The surface covered by this nanobody runs along the N-terminal helix of its target and takes in the chain's C-terminal end, combining aromatic and aliphatic side chains with a positively charged edge. The target is a Replication protein A C-terminal domain-containing protein from unclassified Candidatus Dadabacteria, possibly a single domain of it.

Target sequence: MDLLETYQKSVWVIRYLKKHQRGVASPGVNIDEIARAFRIKRADIYPAIDYLIKEGYVVRPDESNDGLIRLTYKALTTL

Starting nanobody: QVQLQESGGGLVQPGGSLRLSCAASGTIFSALYVGWYRQAPGKERELVASISLFFITNYAESVEGRFTISRDNVKNTLYLQMNSLKPEDTAMYYCRDNYFDSWGQGTQVTVSS

The predicted pose of the binder on its target:
């Protein structure tokens, strides 16, 4: 487990979501889209997503579509 | 692990200024939150200033208006500009990224007549 790699990917995810989502009401951005943009496998992005969810910066807004994530109000107002 | 190294401390007269630097290893380091903390002898460590990924800053009330935190993501360096220094600012100053659970050696700031 590489803590630095997880942190770096977390920052990339936050920056990507900030650029591509349309605020707190966003339906979310697909994880596959993000992994493709970073040119990494989907599985390699999950540790960063899990960390960001644990910290309250990211949520899965749609229980029926677990491929979508978005920034929370906390992320938009404190980062 | 990212390593943070503080520098720029020293002895200064009241009313003087110092600029602290905190260099991080790696060329791509960008922090969600990073900040300066200080600890005076016999006191608890306290947050002085923090800056977020998108440059939202927070200051302890005792330093607001006198200290300015900034971050240069190209140089991967965190700064604390300290103006109008007072004897009560005397402390060991540390930079820290909350993601990593470690403290550096710090840099001493001493403000005395």
């Amino acid at each position: 487990m590489d803590l630095l790699e997880t942190y770096q990917k977390s920052v990339w995810v936050i920056r990507y979501l900030k650029k591509h989502q349309r605020g707190v009401a966003s339906p979310g951005v697909n994880i596959d889209e993000i992994a493709r943009a970073f040119r990494i496998k989907r599985a390699d992005i999950y540790p960063a997503i899990d960390y960001l969810i644990k910290e309250g910066y990211v949520v899965r807004p749609d229980e029926s579509n677990d491929g979508l994530i978005r920034l929370t109000y906390k992320a938009l107002t404190t980062l | 692990q990212v390593q943070l190294q503080e520098s720029g401390g020293g002895l200064v007269q009241p009313g003087g200024s110092l600029r602290l630097s905190c260099a991080a290893s790696g060329t791509i380091f960008s922090a969600l939150y990073v900040g300066w903390y200080r600890q005076a002898p016999g006191k608890e460590r306290e947050l002085v200033a923090s800056i977020s990924l998108f440059f939202i800053t927070n200051y302890a009330e005792s330093v607001e208006g006198r200290f300015t935190i900034s971050r240069d993501n190209v140089k991967n360096t965190l700064y604390l500009q300290m103006n109008s220094l007072k004897p009560e600012d005397t402390a060991m100053y540390y930079c820290r990224d909350n993601y990593f659970d470690s403290w550096g050696q710090g840099t001493q700031v001493t403000v005395s007549s």

Residues are numbered sequentially along each chain, not by an antibody scheme. None of these nanobodies was made or assayed, so all structures and binding effects are predictions.

In the starting model, the nanobody's CDR1 and CDR3 loops met around target Tyr7, while CDR2 lay against Val11, Ile14, Arg15, Lys18, Thr78 and the terminal Leu79. Each round made one substitution in the parent sequence, meaning the best design up to that point.

## Round 1: Leu32Asp

Leu32Asp, in CDR1, brought a large predicted loss. The leucine had rested against target Tyr7, Val11 and Tyr57, with its backbone hydrogen-bonded to Tyr7. The variant had no reliable binding pose, plausibly because a short, charged side chain could not replace leucine on this nonpolar patch.

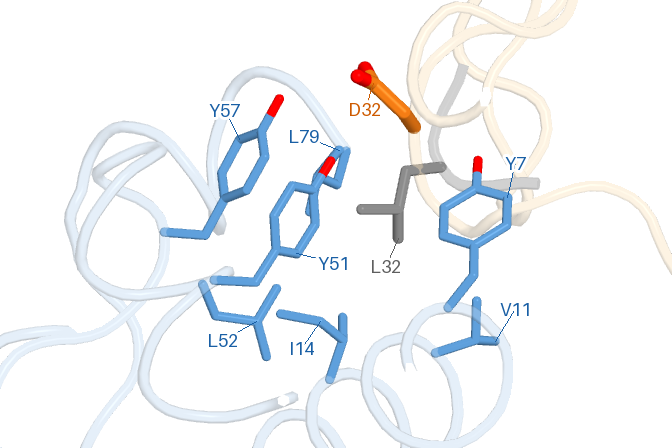
Leu32Asp overlaid on the parent's pose near target Tyr7, Val11 and Tyr57, with the old side chain gray, the new one orange and target residues blue. Here and below, any dashes link polar atoms that lie close in one sampled model; the discussion ignores those that don't recur across predictions.

## Round 2: Tyr99Leu

Tyr99Leu, in CDR3, was strongly disfavored by the calculation. The tyrosine had hydrogen-bonded to the backbone of target Leu3 and lain against Leu3, Tyr7 and Tyr51. With leucine, the complex could not be modelled with confidence. Hydrophobicity alone was apparently insufficient, though the ring and hydroxyl were removed together and either could have mattered.

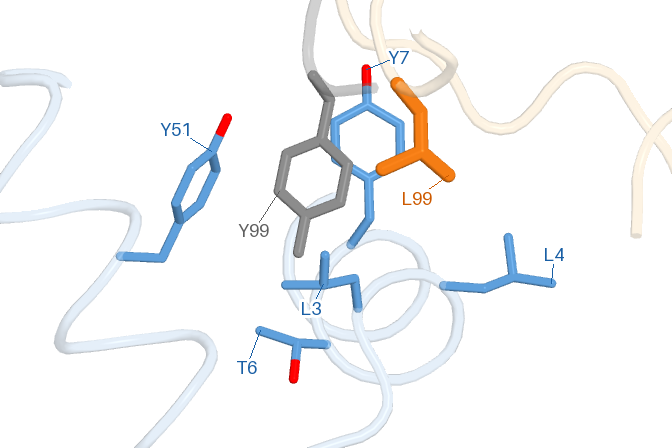
Tyr99Leu with target Leu3, Tyr7 and Tyr51.

## Round 3: Ser52Asp

With Ser52Asp in CDR2, predicted affinity was far lower. The serine had sat against target Leu79 and hydrogen-bonded to its backbone, whereas the variant found no dependable pose. Aspartate is larger and normally cannot donate a hydrogen bond, so it may have fitted poorly against the end of the target chain.

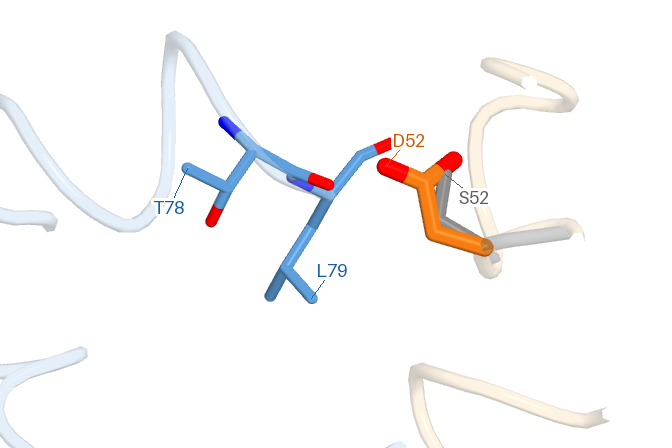
Ser52Asp overlaid on the parent's pose beside target Thr78 and Leu79.

## Round 4: Tyr33Glu

A large predicted loss followed Tyr33Glu in CDR1. The tyrosine had contacted target Thr78 and Leu79 and formed hydrogen bonds with Thr78, including to its backbone. No convincing complex emerged with glutamate, whose charge was probably a poor match for the nonpolar side chain of Leu79.

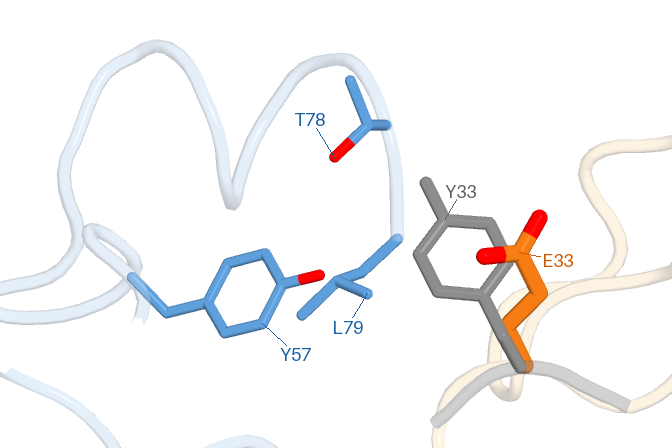
Tyr33Glu overlaid on the parent's pose near target Tyr57, Thr78 and Leu79.

## Round 5: Ala31Asp

The calculation strongly disfavored Ala31Asp in CDR1. The alanine had only grazed target Tyr7, yet the variant's placement became uncertain. So slight a contact does not explain the result, although there may have been little room for a larger, charged group beside the helix.

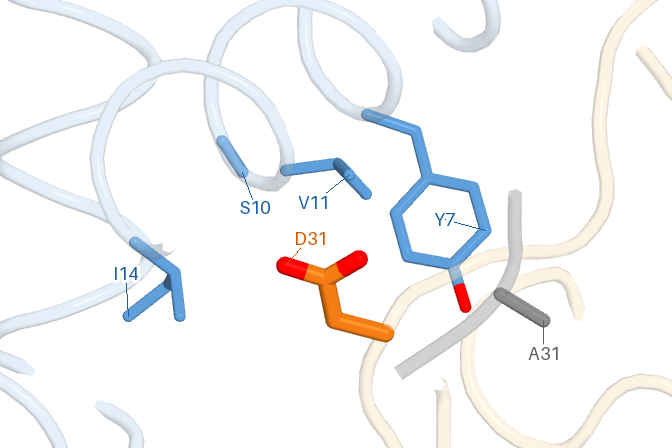
Ala31Asp overlaid on the parent's pose near target Tyr7, Ser10, Val11 and Ile14.

## Round 6: Leu53Phe

Leu53Phe, in CDR2, lowered predicted affinity sharply. The leucine had nestled against Val11, Ile14 and Arg15 on the target helix. Phenylalanine is also hydrophobic, but it gave no trustworthy pose, suggesting that the site selects for shape and could not accommodate a broad, rigid ring.

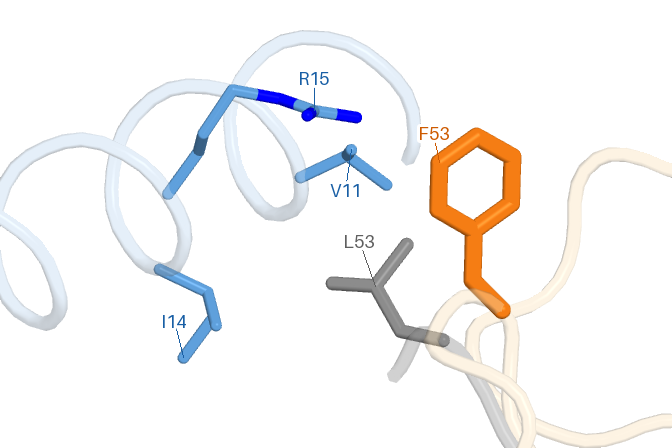
Leu53Phe with target Val11, Ile14 and Arg15.

## Round 7: Phe100Asn

For Phe100Asn in CDR3, the predicted loss was large. The phenylalanine had covered target Leu4 and Tyr7, and the variant could not be placed reliably. A small polar amide presumably offered little to these neighbors in place of a nonpolar ring.

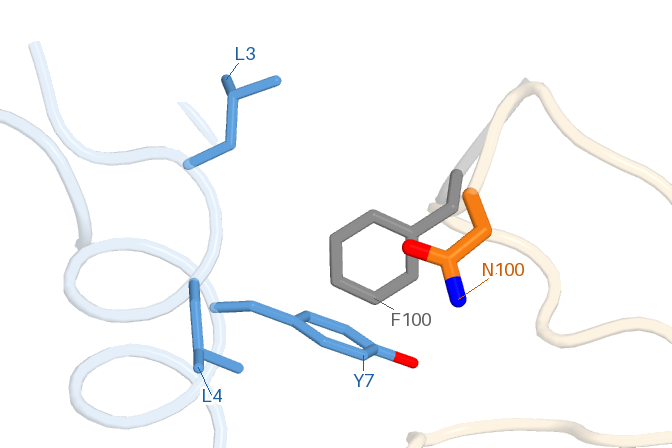
Phe100Asn overlaid on the parent's pose near target Leu3, Leu4 and Tyr7.

## Round 8: Phe54Glu

Phe54Glu, in CDR2, was heavily disfavored by the calculation. The phenylalanine had touched target Ile14, Arg15, Lys18 and Leu79, and shared a backbone hydrogen bond with Leu79. Glutamate might seem a natural partner for arginine and lysine, but no credible pose resulted. Both basic residues have long hydrocarbon stems, which probably helped form a nonpolar seat for the ring.

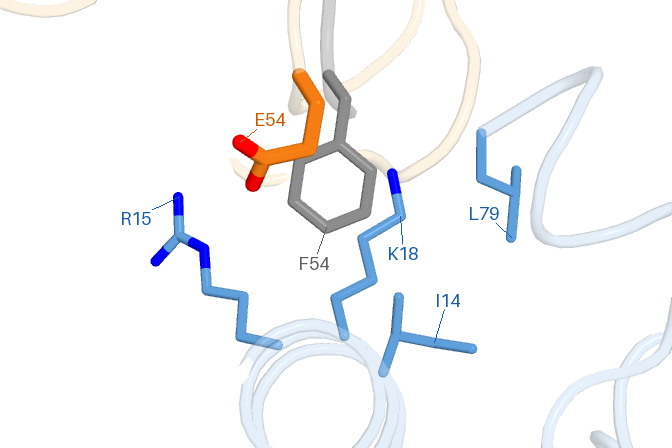
Phe54Glu with target Ile14, Arg15, Lys18 and Leu79.

## Round 9: Ser52Asn

Predicted affinity fell steeply with Ser52Asn. As with aspartate, a well-defined complex gave way to an uncertain one when the serine bonded to target Leu79 was replaced. Asparagine is neutral and can donate hydrogen bonds, so size or bonding geometry explains both results better than charge does.

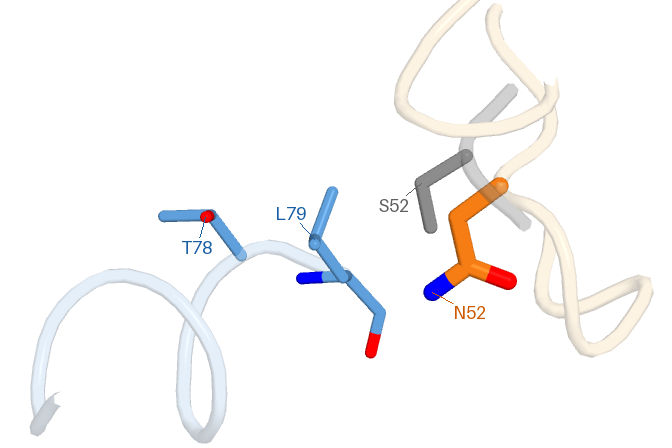
Ser52Asn beside target Thr78 and Leu79.

## Round 10: Tyr33Ile

Tyr33Ile produced a predicted gain. Isoleucine gave up the tyrosine's hydrogen bonds and packing with target Thr78, keeping only the contact with Leu79. Those bonds were evidently dispensable in the model, and a compact aliphatic group may have fitted Leu79 better than either tyrosine or glutamate. This variant became the parent sequence.

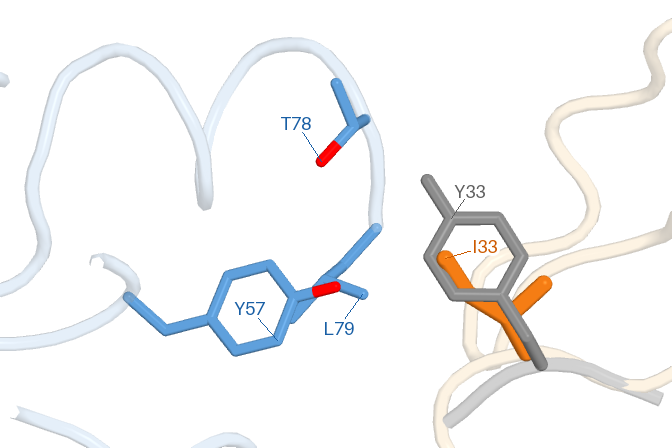
Tyr33Ile with target Tyr57, Thr78 and Leu79.

## Round 11: Phe55Val

Phe55Val, in CDR2, was favored by the calculation. The phenylalanine had just brushed target Leu79, and valine made no lasting contact with the target. The contacts do not account for the gain, which might reflect an indirect effect on the loop. Val55 joined Ile33 in the parent sequence.

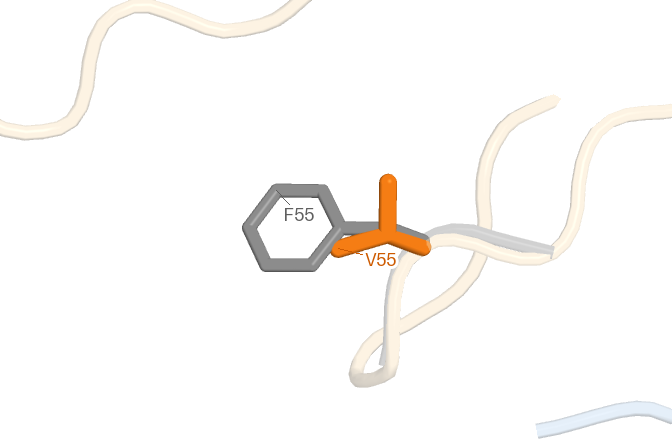
Phe55Val, with no target residue close enough to be drawn.

## Round 12: Ser52Asn

Ser52Asn, now alongside Ile33 and Val55, again gave a large predicted loss. The parent's serine still lay against target Leu79 and bonded to its backbone, and the variant again lacked a reliable pose. Smaller side chains at positions 33 and 55 had apparently not made room for an amide.

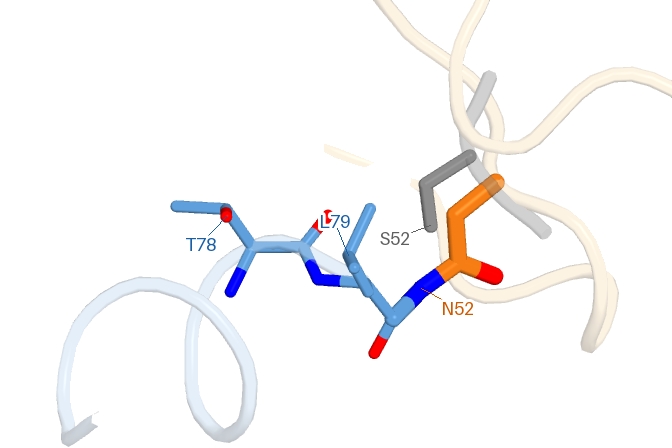
Ser52Asn in the updated parent sequence, beside target Thr78 and Leu79.

## Round 13: Phe100Val

Phe100Val left predicted affinity much lower. In this parent, the phenylalanine packed against target Tyr7 but no longer against Leu4. Valine yielded no well-defined complex despite being nonpolar, which, together with the asparagine result, suggests that the ring's reach or flat face mattered.

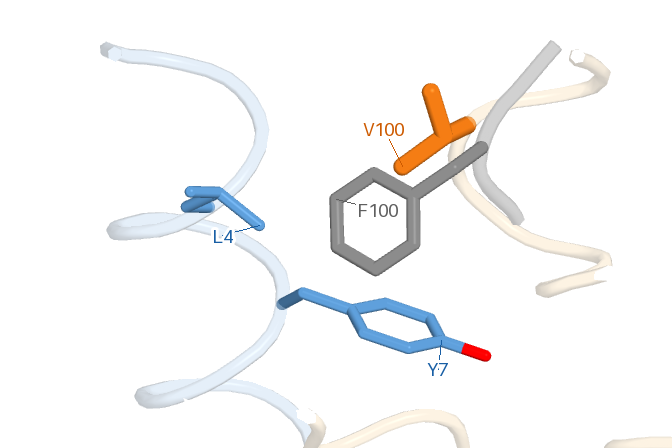
Phe100Val with target Leu4 and Tyr7.

## Round 14: Asp97Val

The calculation weighed heavily against Asp97Val in CDR3. The aspartate had touched and hydrogen-bonded to target Tyr7, which valine scarcely reached. Elsewhere, nanobody Ile28 came into contact with Tyr7, while framework Val2 lost its contact with target Leu4. The likely cost was the hydrogen bond, since a carboxylate is a good acceptor for a tyrosine hydroxyl and valine offers none.

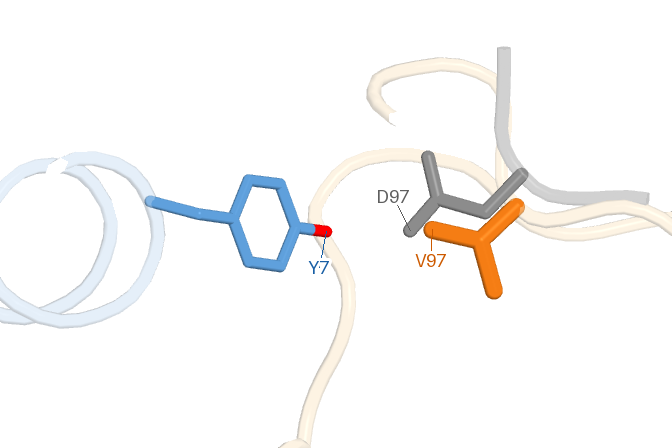
Asp97Val beside target Tyr7.

## Round 15: Phe100Tyr

Phe100Tyr resulted in a large predicted loss. The new ring still lay against target Tyr7, but nanobody Val2 lost touch with target Leu4. The added hydroxyl may have shifted this edge of the interface, though the contacts only partly explain so large an effect. Aromatic character alone was not enough.

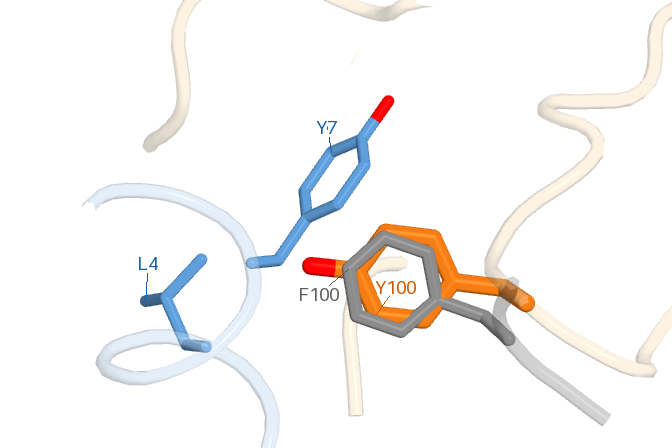
Phe100Tyr with target Leu4 and Tyr7.

## Round 16: Ile33Thr

With Ile33Thr, predicted affinity dropped far below the parent's. Isoleucine had packed against target Leu79, while the threonine variant could not be positioned with confidence. Both residues branch at the beta carbon, but threonine is shorter and polar. Together with glutamate, it pointed to a need for substantial nonpolar surface here.

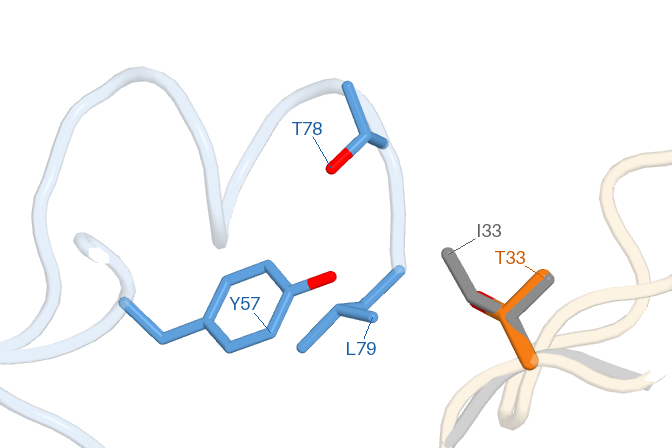
Ile33Thr with target Tyr57, Thr78 and Leu79.

## Round 17: Leu53Ser

Leu53Ser was strongly disfavored by the calculation. The leucine had bridged target Val11, Ile14 and Arg15, and no dependable pose remained with serine. Serine was probably too small and polar to cover the site, whereas phenylalanine may have been too bulky.

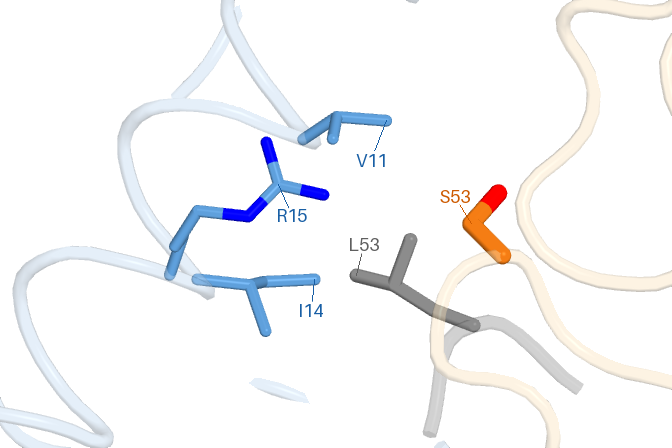
Leu53Ser with target Val11, Ile14 and Arg15.

## Round 18: Leu32Val

Leu32Val led to a large predicted loss. The leucine had retained its contacts with target Tyr7, Val11 and Tyr57 and its backbone bond to Tyr7, but the variant's binding mode was uncertain. Valine and aspartate differ greatly in polarity, yet both are smaller than leucine, so filling this space was probably important.

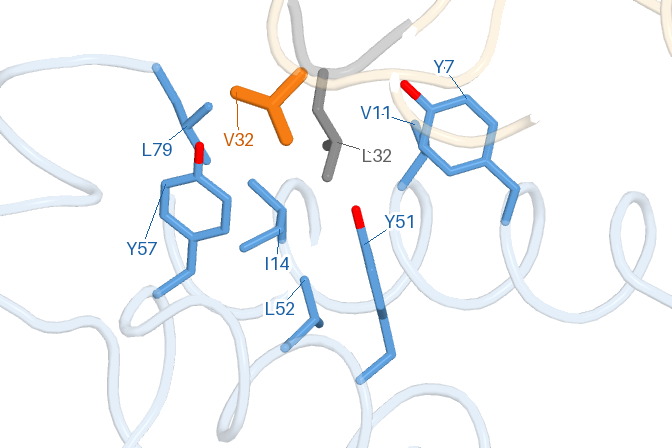
Leu32Val overlaid on the parent's pose near target Tyr7, Val11 and Tyr57.

## The resulting design

The best design carried Tyr33Ile/Phe55Val. Its predicted affinity was far higher than the starting nanobody's, and its interface was modelled with confidence.

Final nanobody: QVQLQESGGGLVQPGGSLRLSCAASGTIFSALIVGWYRQAPGKERELVASISLFVITNYAESVEGRFTISRDNVKNTLYLQMNSLKPEDTAMYYCRDNYFDSWGQGTQVTVSS

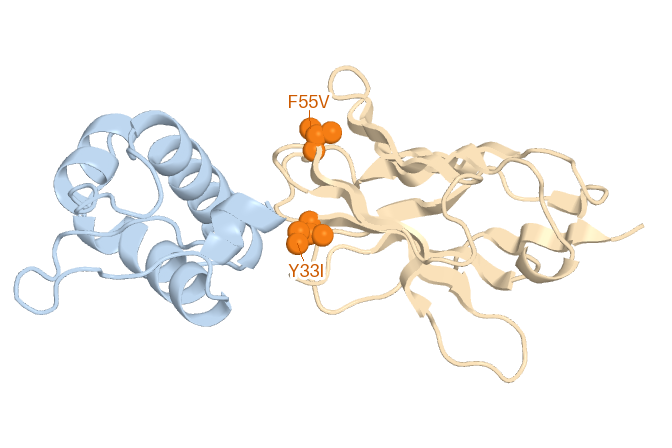
The whole final complex, with the target pale blue, the nanobody pale orange and the substituted side chains Ile33 and Val55 as orange spheres.

## What the target wants from a binder

Around target Tyr7, the predictions favor closely fitted side chains with specific polar partners. Nanobody Leu32 spanned Tyr7, Val11 and Tyr57, with Ala31 and Phe100 also against Tyr7. Asp97 hydrogen-bonded to Tyr7, and Tyr99 combined aromatic packing with a bond to the backbone of target Leu3.

Along target Val11 to Lys18, they favor a medium-sized aliphatic residue, Leu53, next to an aromatic one, Phe54. At target Leu79, they favor a small hydrogen-bonding Ser52 and a nonpolar Ile33, while the peripheral position 55 did better with valine than phenylalanine.

The predictions argue against acidic residues at nanobody positions 31, 32, 33, 52 and 54, even where basic target residues lie nearby, and against making Asp97 nonpolar. They also caution against seemingly conservative changes in size or polarity at positions 32, 52, 53 and 100, where every alternative tried brought a large predicted loss.